Researcher: The target is acyl carrier protein, the small protein that carries growing chains during fatty acid synthesis. The site is a largely helical surface where acidic side chains surround a hydrophobic patch, and the binder is a nanobody.

Target sequence: MEKTMEREEIIETIKGFLVEEFEVEEDLIEPNANLKETLDLDSLDYVDLVVIIESHFGFKVTAEDFTDIHTFEDFYNFVNNRLNG

Starting nanobody: EVQLVESGGGLVQAGGSLGLSCSASGLTVSLYPNGWYRQAPGKQREFVARITIRRVTKYADTVKGRFTISRDNAKNTVYLQMNSLKPEDTAVYYCSSELPLGREYWGQGTLVTVSS

Modelled complex:
């Protein structure tokens, strides 16, 4: 069975597009940091994030999927579970 | 079938301007980062400009301030406006889209010749 992505690759991919698309300093993207606060997200930004996730990982998400995603670690776990779970 | 088709290339005098278009079919340009690259005779293909999903732009140092990348989502088209052209800008210009899992689509290219 072919593996889609390692966890470390997922983390690097997420950090990469967050830095590029939201122009955030990479040093601020820490596992326990709050995602919404660090990226200064509003409701419209979640629409963009949905598109970006599908673009990089190939699976669909909804804004409801972010209800329980508070930290970057939560985000990494969510993506890992969708790709590898 | 995915196609990227560049147009707008041609002969222009140094100091002039030229606008390139990249029309896409079979993919939606707003869902992926897009870029322009160029290749002059006898040289390696080099990065020119990139636009992200959120329209964050990046340029090669050699074109910064002179070239502008943009995207019209309704027309499914990516543009490169080239101003203050120099003979060193002479090249075949290619547009690209960066798809998931490292896939890239490229156009056939359009020739830009800048005469002195």
């Amino acid at each position: 069975m072919e593996k889609t992505m390692e966890r470390e690759e997922i983390i690097e991919t997420i950090k990469g597009f967050l830095v590029e698309e939201f122009e955030v300093e990479e040093d601020l993207i820490e596992p326990n940091a709050n995602l919404k606060e660090t990226l200064d997200l509003d409701s419209l930004d979640y629409v963009d994030l949905v598109v970006i996730i599908e673009s990089h990982f190939g699976f669909k998400v909804t804004a409801e999927d972010f209800t329980d995603i508070h930290t970057f670690e939560d985000f990494y776990n969510f993506v890992n579970n969708r790709l590898n779970g | 079938e995915v196609q990227l088709v560049e147009s707008g290339g041609g002969l222009v005098q140094a100091g002039g301007s030229l606008g390139l278009s990249c029309s896409a079919s079979g993919l939606t340009v707003s869902l992926y980062p897009n870029g322009w690259y160029r290749q002059a005779p006898g040289k390696q293909r080099e990065f020119v400009a990139r636009i992200t999903i959120r329209r964050v732009t990046k340029y090669a140092d050699t074109v910064k301030g002179r070239f502008t990348i943009s995207r019209d989502n309704a027309k499914n088209t990516v543009y490169l406006q080239m101003n203050s052209l120099k003979p060193e800008d002479t090249a075949v210009y290619y547009c690209s889209s960066e798809l998931p899992l490292g896939r890239e689509y490229w156009g056939q290219g359009t020739l830009v010749t800048v005469s002195s």

How do the two meet?

Modeller: Every structure and binding effect here is a computed prediction, with no measurement behind it. Numbering is sequential along each chain, with no antibody scheme.

In the binder's CDR2, Arg54 forms salt bridges with target Asp45 and Asp48, hydrogen bonds to Glu21, and lies against Phe22 and Ile52. Binder Arg50 pairs with target Glu20, while binder Thr52, Ile53 and Val56 gather around target Glu21. Binder Leu31 and Tyr32 in CDR1, and Pro100 in CDR3, meet target Ser55.

Researcher: Each design puts substitutions into the current lead, initially the starting nanobody. What do Leu31Ile, Arg54Gln and Leu99Phe do?

Modeller: They give a large predicted loss, and the complex cannot be placed reliably. Glutamine can hydrogen bond but has no charge to pair with target Asp45 and Asp48. That is a plausible cause, though the changes beside target Ser55 may contribute.

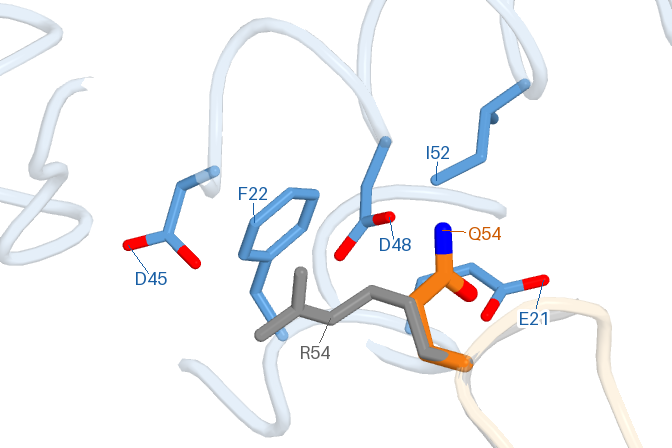
Arg54Gln, overlaid on the earlier pose, near target Glu21, Asp45 and Asp48, with the old side chain gray, the new one orange and target residues blue. The close-ups each come from a single predicted structure, whose polar contacts are dashed; the description keeps to bonds found in a majority of the models.

Researcher: And Leu31Asn, Thr52Asn and Val56Arg?

Modeller: The calculation strongly disfavors them and leaves the binding geometry uncertain. Binder Thr52 both fits against target Glu21 and hydrogen bonds to it, which asparagine may not reproduce. Arginine at 56 looks complementary to target Glu21 and Glu23, but added positive charge does not rescue this combination.

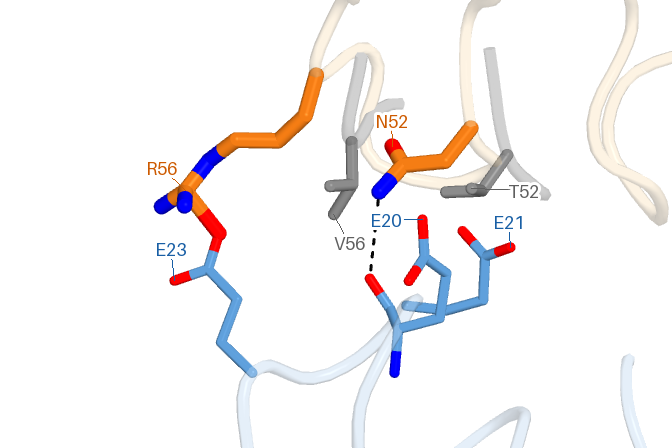
Thr52Asn and Val56Arg beside target Glu20, Glu21 and Glu23.

Researcher: What about Arg50Glu, Val56Leu and Leu101Ile?

Modeller: These are predicted to be strongly deleterious, with no dependable pose. Glutamate at 50 would turn the salt bridge with target Glu20 into a meeting of like charges. That seems more disruptive than the two aliphatic swaps, although their effects are not separated.

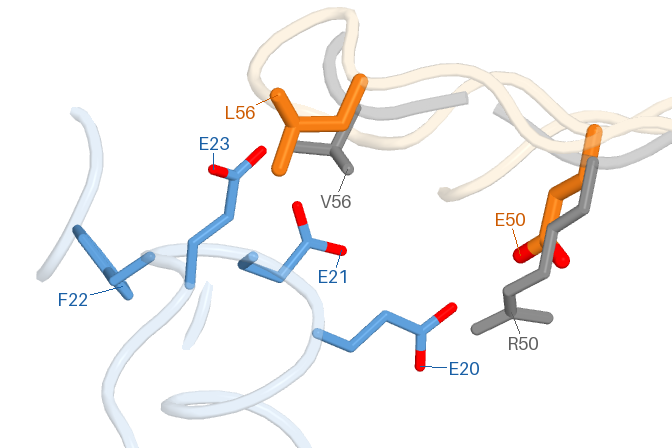
Val56Leu and Arg50Glu with target Glu20, Glu21, Phe22 and Glu23.

Researcher: How do Leu31Tyr, Tyr32His and Leu101Tyr fare?

Modeller: They bring a predicted gain, and this design becomes the current lead. Leu101 only grazed target His56, whereas Tyr101 rests against target Met5 and Phe57 and hydrogen bonds to the Phe57 backbone. Binder Tyr31 keeps the backbone hydrogen bond to target Ser55 and adds packing on Val51, while His32 has less contact with Ser55 than tyrosine had. The new rings probably help by covering more hydrophobic surface, but no substitution can take sole credit.

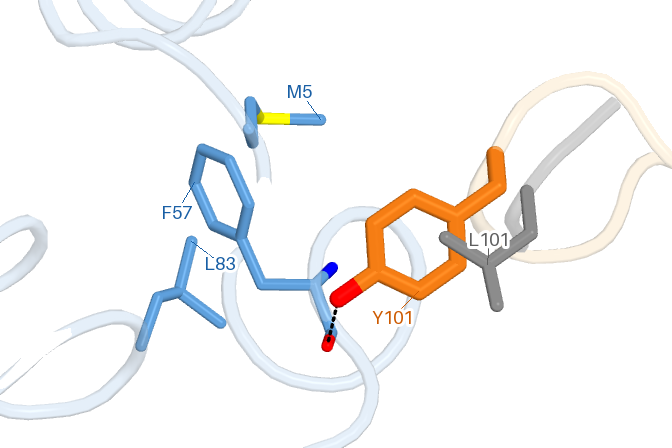
Leu101Tyr with target Met5, Phe57 and Leu83.

Researcher: From that lead, what follows from Arg50Asn, Ile53Asp and Val56His?

Modeller: A large predicted loss, without a trustworthy pose. Binder Ile53 sits on target Val51 and Ile52, so aspartate would put a negative charge on a hydrophobic patch amid acidic residues. Asparagine at 50 also gives up the charge pairing with target Glu20.

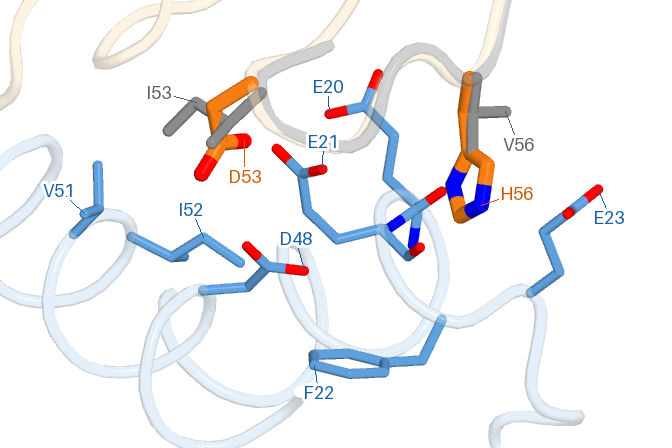
Ile53Asp and Val56His, overlaid on the earlier pose, near target Glu21, Glu23, Val51 and Ile52.

Researcher: What happens with Pro33Tyr, Arg50Gln and Arg54Tyr?

Modeller: They are heavily disfavored by the calculation, and no clear arrangement emerges. Both interface arginines become neutral, removing the partners of target Glu20, Asp45 and Asp48. Replacing Pro33, which only skims target Ser55, might also reshape CDR1.

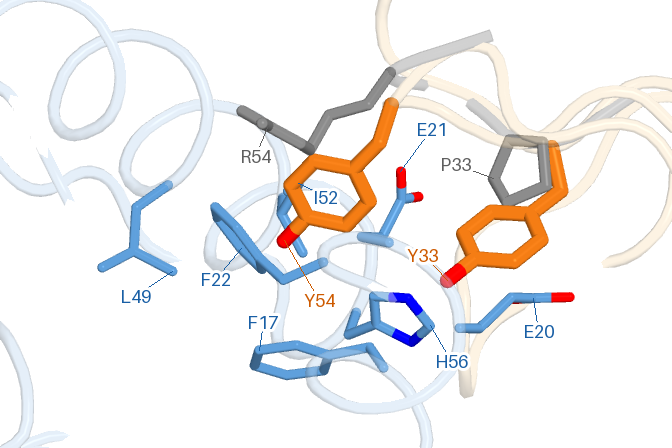
Arg54Tyr and Pro33Tyr, overlaid on the earlier pose, near target Glu21, Phe22, Ile52 and His56.

Researcher: And His32Thr, Arg50Tyr and Tyr101Phe?

Modeller: That set is predicted to be strongly deleterious. Binder Tyr50 lies against target Glu20 without the salt bridge. Phe101, lacking a hydroxyl, loses the hydrogen bond and packing with target Phe57 and instead touches Lys3 and Met5. Position 32 stays marginal, so the lost polar interactions are the likelier explanation.

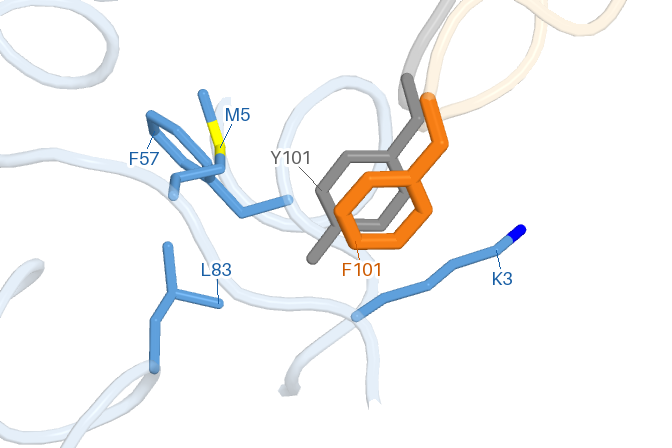
Tyr101Phe with target Lys3, Met5, Phe57 and Leu83.

Researcher: How about Tyr31Phe, Arg54Lys and Val56Ile?

Modeller: The predicted loss is large, although most contacts survive. Binder Phe31 and Ile56 touch the same residues as their predecessors. Lys54 keeps the salt bridges to target Asp45 and Asp48 but drops the side-chain hydrogen bond to the Glu21 backbone. Arginine's broad guanidinium group may serve these partners together better than lysine's amine, though that difference may not explain the whole loss.

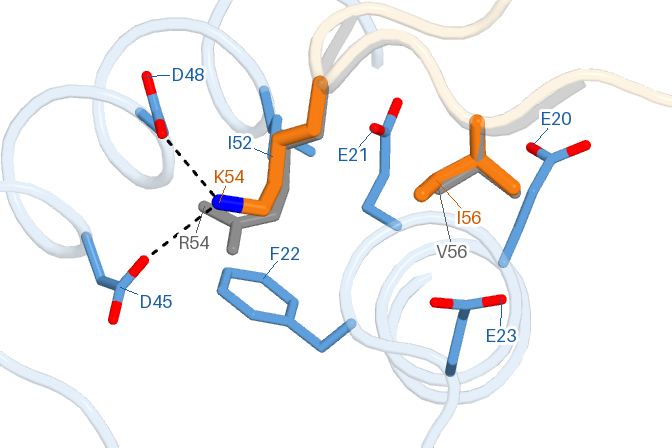
Arg54Lys and Val56Ile near target Glu21, Glu23, Asp45 and Asp48.

Researcher: What is the outcome for Ile53Leu, Val56Ser and Leu99Tyr?

Modeller: The calculation disfavors them by a wide margin and settles on no pose. Leucine branches differently from isoleucine and may fit target Val51 and Ile52 less well. Serine offers less surface than valine to target Glu21 and Glu23, and tyrosine adds bulk near Ser55. The cause remains unresolved.

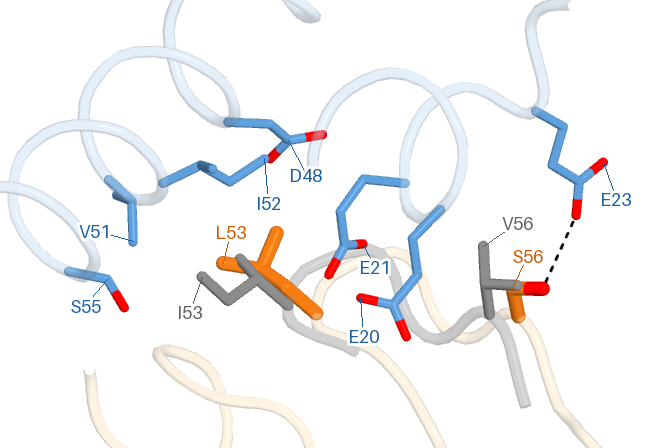
Ile53Leu and Val56Ser near target Glu21, Glu23, Val51 and Ile52.

Researcher: And Tyr31Phe with Arg54Met and Tyr101Leu?

Modeller: Together they produce a large predicted loss, and the binder's placement is unclear. Methionine can mimic arginine's nonpolar stem against target Phe22 and Ile52, but cannot form its salt bridges. Leucine at 101 also removes the ring and hydroxyl that met target Phe57.

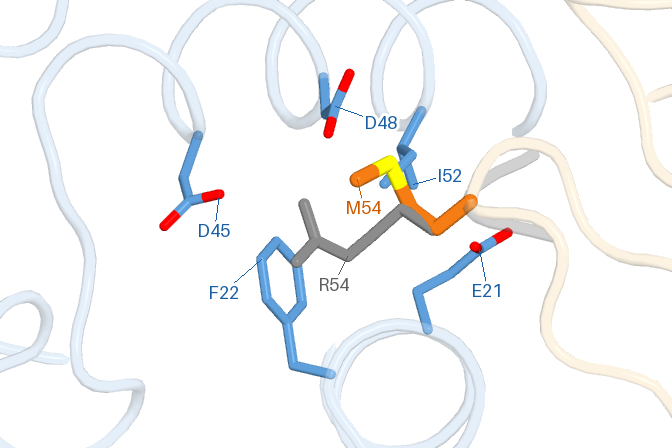
Arg54Met, overlaid on the earlier pose, near target Phe22, Asp45, Asp48 and Ile52.

Researcher: What do Tyr31Ser, Thr52Tyr and Ile53Leu give?

Modeller: They are predicted to be highly deleterious, leaving no reliable complex. Serine is probably too small to cover target Val51 as Tyr31 does. Tyrosine at 52 may crowd target Glu20 and Glu21, where the compact threonine fits, just as its neighbor at 53 changes shape.

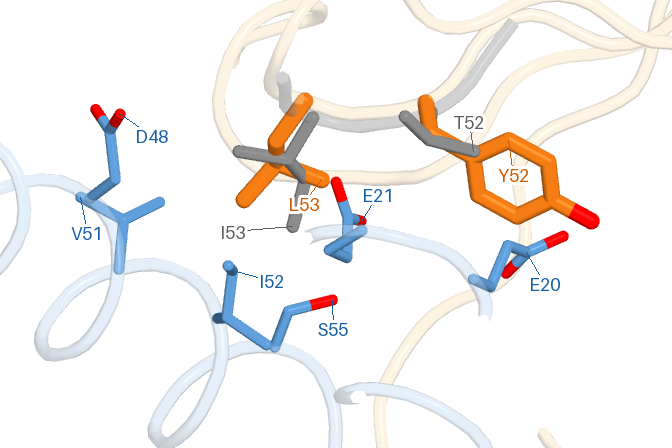
Ile53Leu and Thr52Tyr, overlaid on the earlier pose, near target Glu20, Glu21, Val51 and Ile52.

Researcher: How does the calculation treat Ser30Arg, Tyr31Pro and Tyr101Phe?

Modeller: It strongly disfavors them, and the pose is undetermined. Proline lacks an amide hydrogen and restricts the backbone, which could disturb the hydrogen bond from position 31 to target Ser55. Phe101 again has no hydroxyl for target Phe57. Ser30 hardly meets the target, so arginine's effect there is unclear.

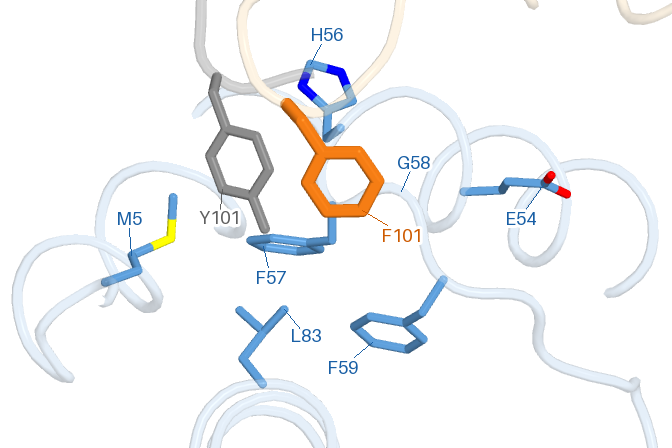
Tyr101Phe, overlaid on the earlier pose, near target Met5, His56 and Phe57.

Researcher: What about His32Asn, Ile53Val and Arg54Tyr?

Modeller: A large loss is predicted, with no credible docking. Valine offers less hydrophobic surface to target Val51 and Ile52, and tyrosine cannot balance the charge of Asp45 and Asp48. Binder Arg50 remains this time, so keeping it is evidently not enough.

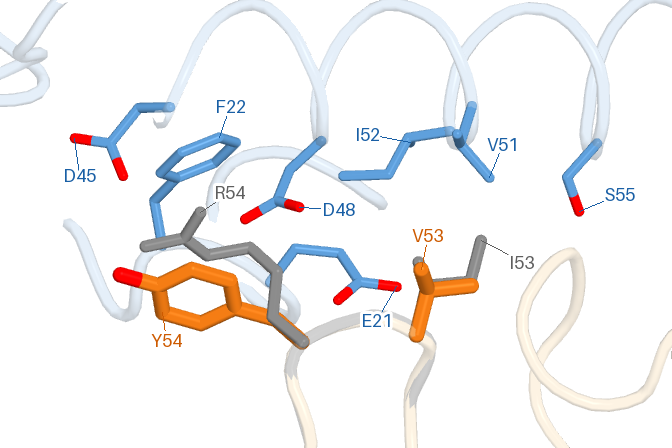
Arg54Tyr and Ile53Val, overlaid on the earlier pose, near target Asp45, Asp48, Val51 and Ile52.

Researcher: And Ile53Tyr, Arg54Lys and Lys58Asn?

Modeller: This design is sharply disfavored by the calculation and has no well-defined pose. Binder Lys58 makes no lasting target contact, so suspicion falls on 53 and 54. A bulky ring beside a changed basic group could unsettle their backbone hydrogen bonds to target Glu21.

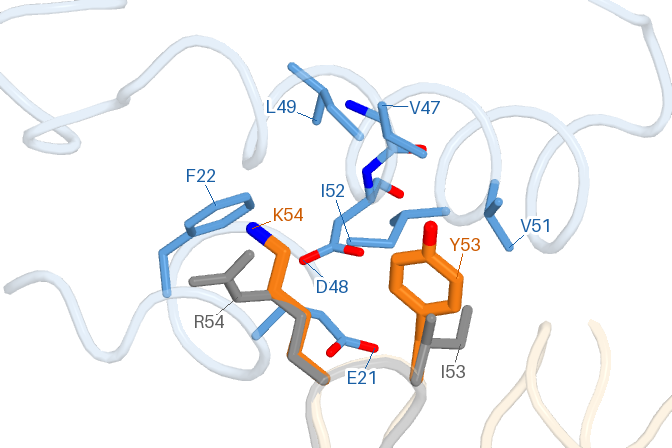
Arg54Lys and Ile53Tyr, overlaid on the earlier pose, near target Glu21, Asp48, Val51 and Ile52.

Researcher: What comes of His32Gln, Thr52Arg and Ile53Tyr?

Modeller: They carry a large predicted loss, again with uncertain geometry. Arginine at 52 matches the acidity of target Glu20 and Glu21, but it is much longer than threonine. With tyrosine next door, CDR2 may be too bulky to seat against the target.

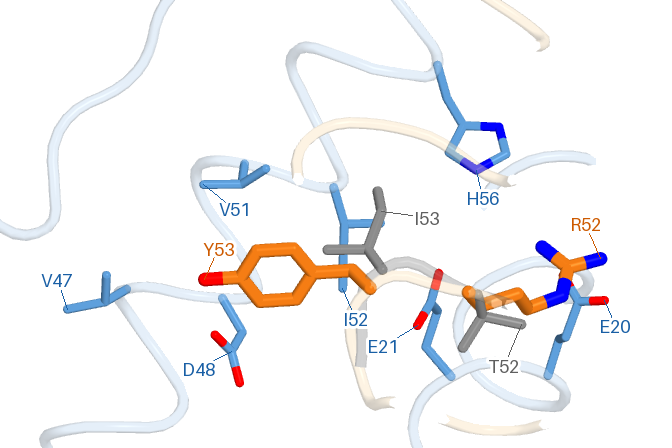
Ile53Tyr and Thr52Arg, overlaid on the earlier pose, near target Glu20, Glu21, Val51 and Ile52.

Researcher: How do Ile53Phe, Leu99Tyr and Tyr101Asp compare with the current lead?

Modeller: They are predicted to be deleterious, though less severely. Binder Phe53 keeps target Val51 and Ile52 and reaches Asp48, but loses the backbone hydrogen bond to Glu21. Binder Thr52 stops packing on target Glu21, and Arg54 on target Asp48 and Ile52, suggesting that the ring displaces its neighbors. Neither Tyr99 nor Asp101 holds a steady contact, so the grip on target Met5 and Phe57 goes too.

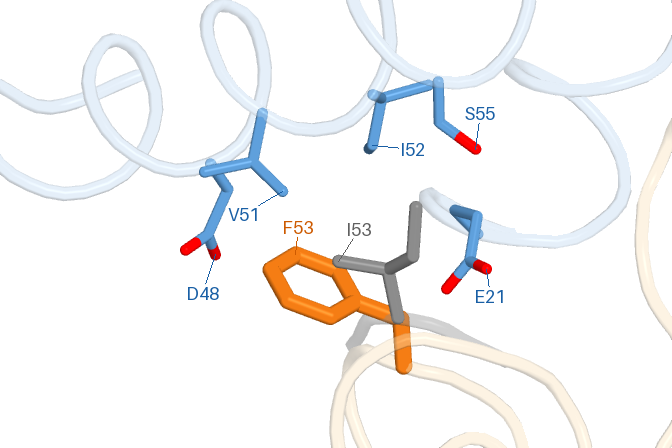
Ile53Phe with target Glu21, Asp48, Val51, Ile52 and Ser55.

Researcher: And Arg54Tyr, Leu99Asn and Tyr101Met?

Modeller: The result is a large predicted loss, with no convincing pose. Tyrosine removes the charge facing target Asp45 and Asp48, while methionine cannot supply the side-chain hydrogen bond to target Phe57. CDR2 and CDR3 are probably weakened together.

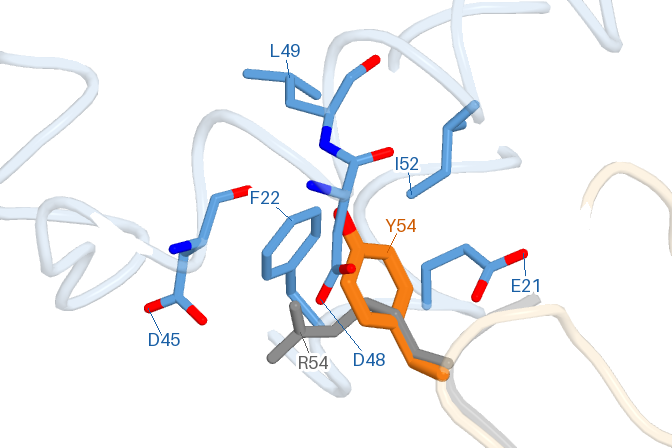
Arg54Tyr, overlaid on the earlier pose, near target Glu21, Phe22, Asp45 and Asp48.

Researcher: What do Ser30Asn, Tyr31Phe and Glu98Asp do?

Modeller: They are predicted to be beneficial, and this design becomes the current lead. Binder Phe31 retains the packing on target Val51 and the backbone hydrogen bond to Ser55, so the hydroxyl appears dispensable. Asn30 and Asp98 only brush target Val51 and Ser55, respectively, as their predecessors did. Binder Tyr101 gains a backbone-to-backbone hydrogen bond with target His56, perhaps through a small loop adjustment, but the contacts do not show which substitution is responsible.

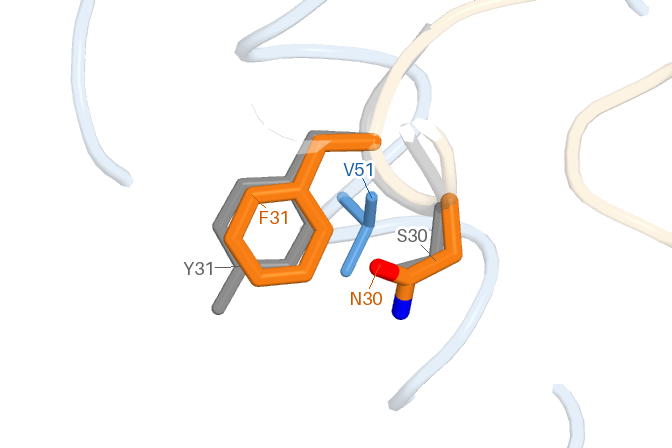
Tyr31Phe and Ser30Asn beside target Val51.

Researcher: Which design is best overall?

Modeller: That one, which carries Ser30Asn, Leu31Phe, Tyr32His, Glu98Asp and Leu101Tyr relative to the start. Its predicted gain over the starting nanobody is large, and confidence in the modelled interface is moderate.

Final nanobody: EVQLVESGGGLVQAGGSLGLSCSASGLTVNFHPNGWYRQAPGKQREFVARITIRRVTKYADTVKGRFTISRDNAKNTVYLQMNSLKPEDTAVYYCSSDLPYGREYWGQGTLVTVSS

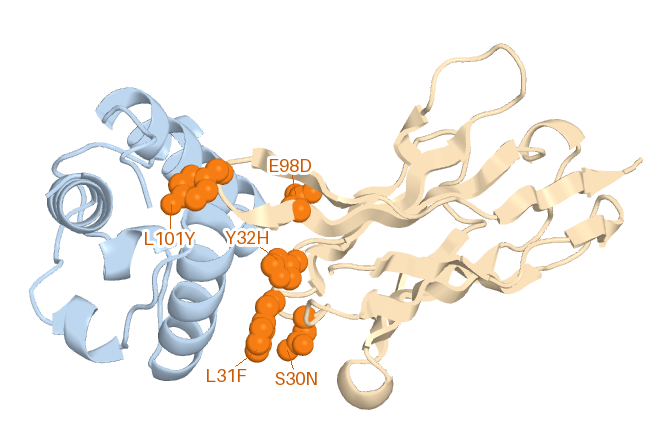
The final complex, with the target pale blue, the binder pale orange and side chains that differ from the start as orange spheres.

Researcher: So what does this target want from a binder?

Modeller: The predictions favor a CDR2 that matches both charge and shape. That means arginine at 54 for target Glu21, Asp45 and Asp48, and arginine at 50 for Glu20. Compact Thr52 and Val56 suit target Glu20, Glu21 and Glu23, and Ile53 covers target Val51 and Ile52.

Around that core they favor aromatic rings: phenylalanine or tyrosine at 31 against target Val51, and tyrosine at 101, which packs on target Met1, Met5 and Phe57 and hydrogen bonds to the backbone of His56 and Phe57.

They argue against neutralizing or reversing either arginine, using lysine at 54, putting bulk at 52 or 53, adding an acid at 53, or dropping the hydroxyl at 101. Because the substitutions always come in groups, these preferences are inferences for any single position.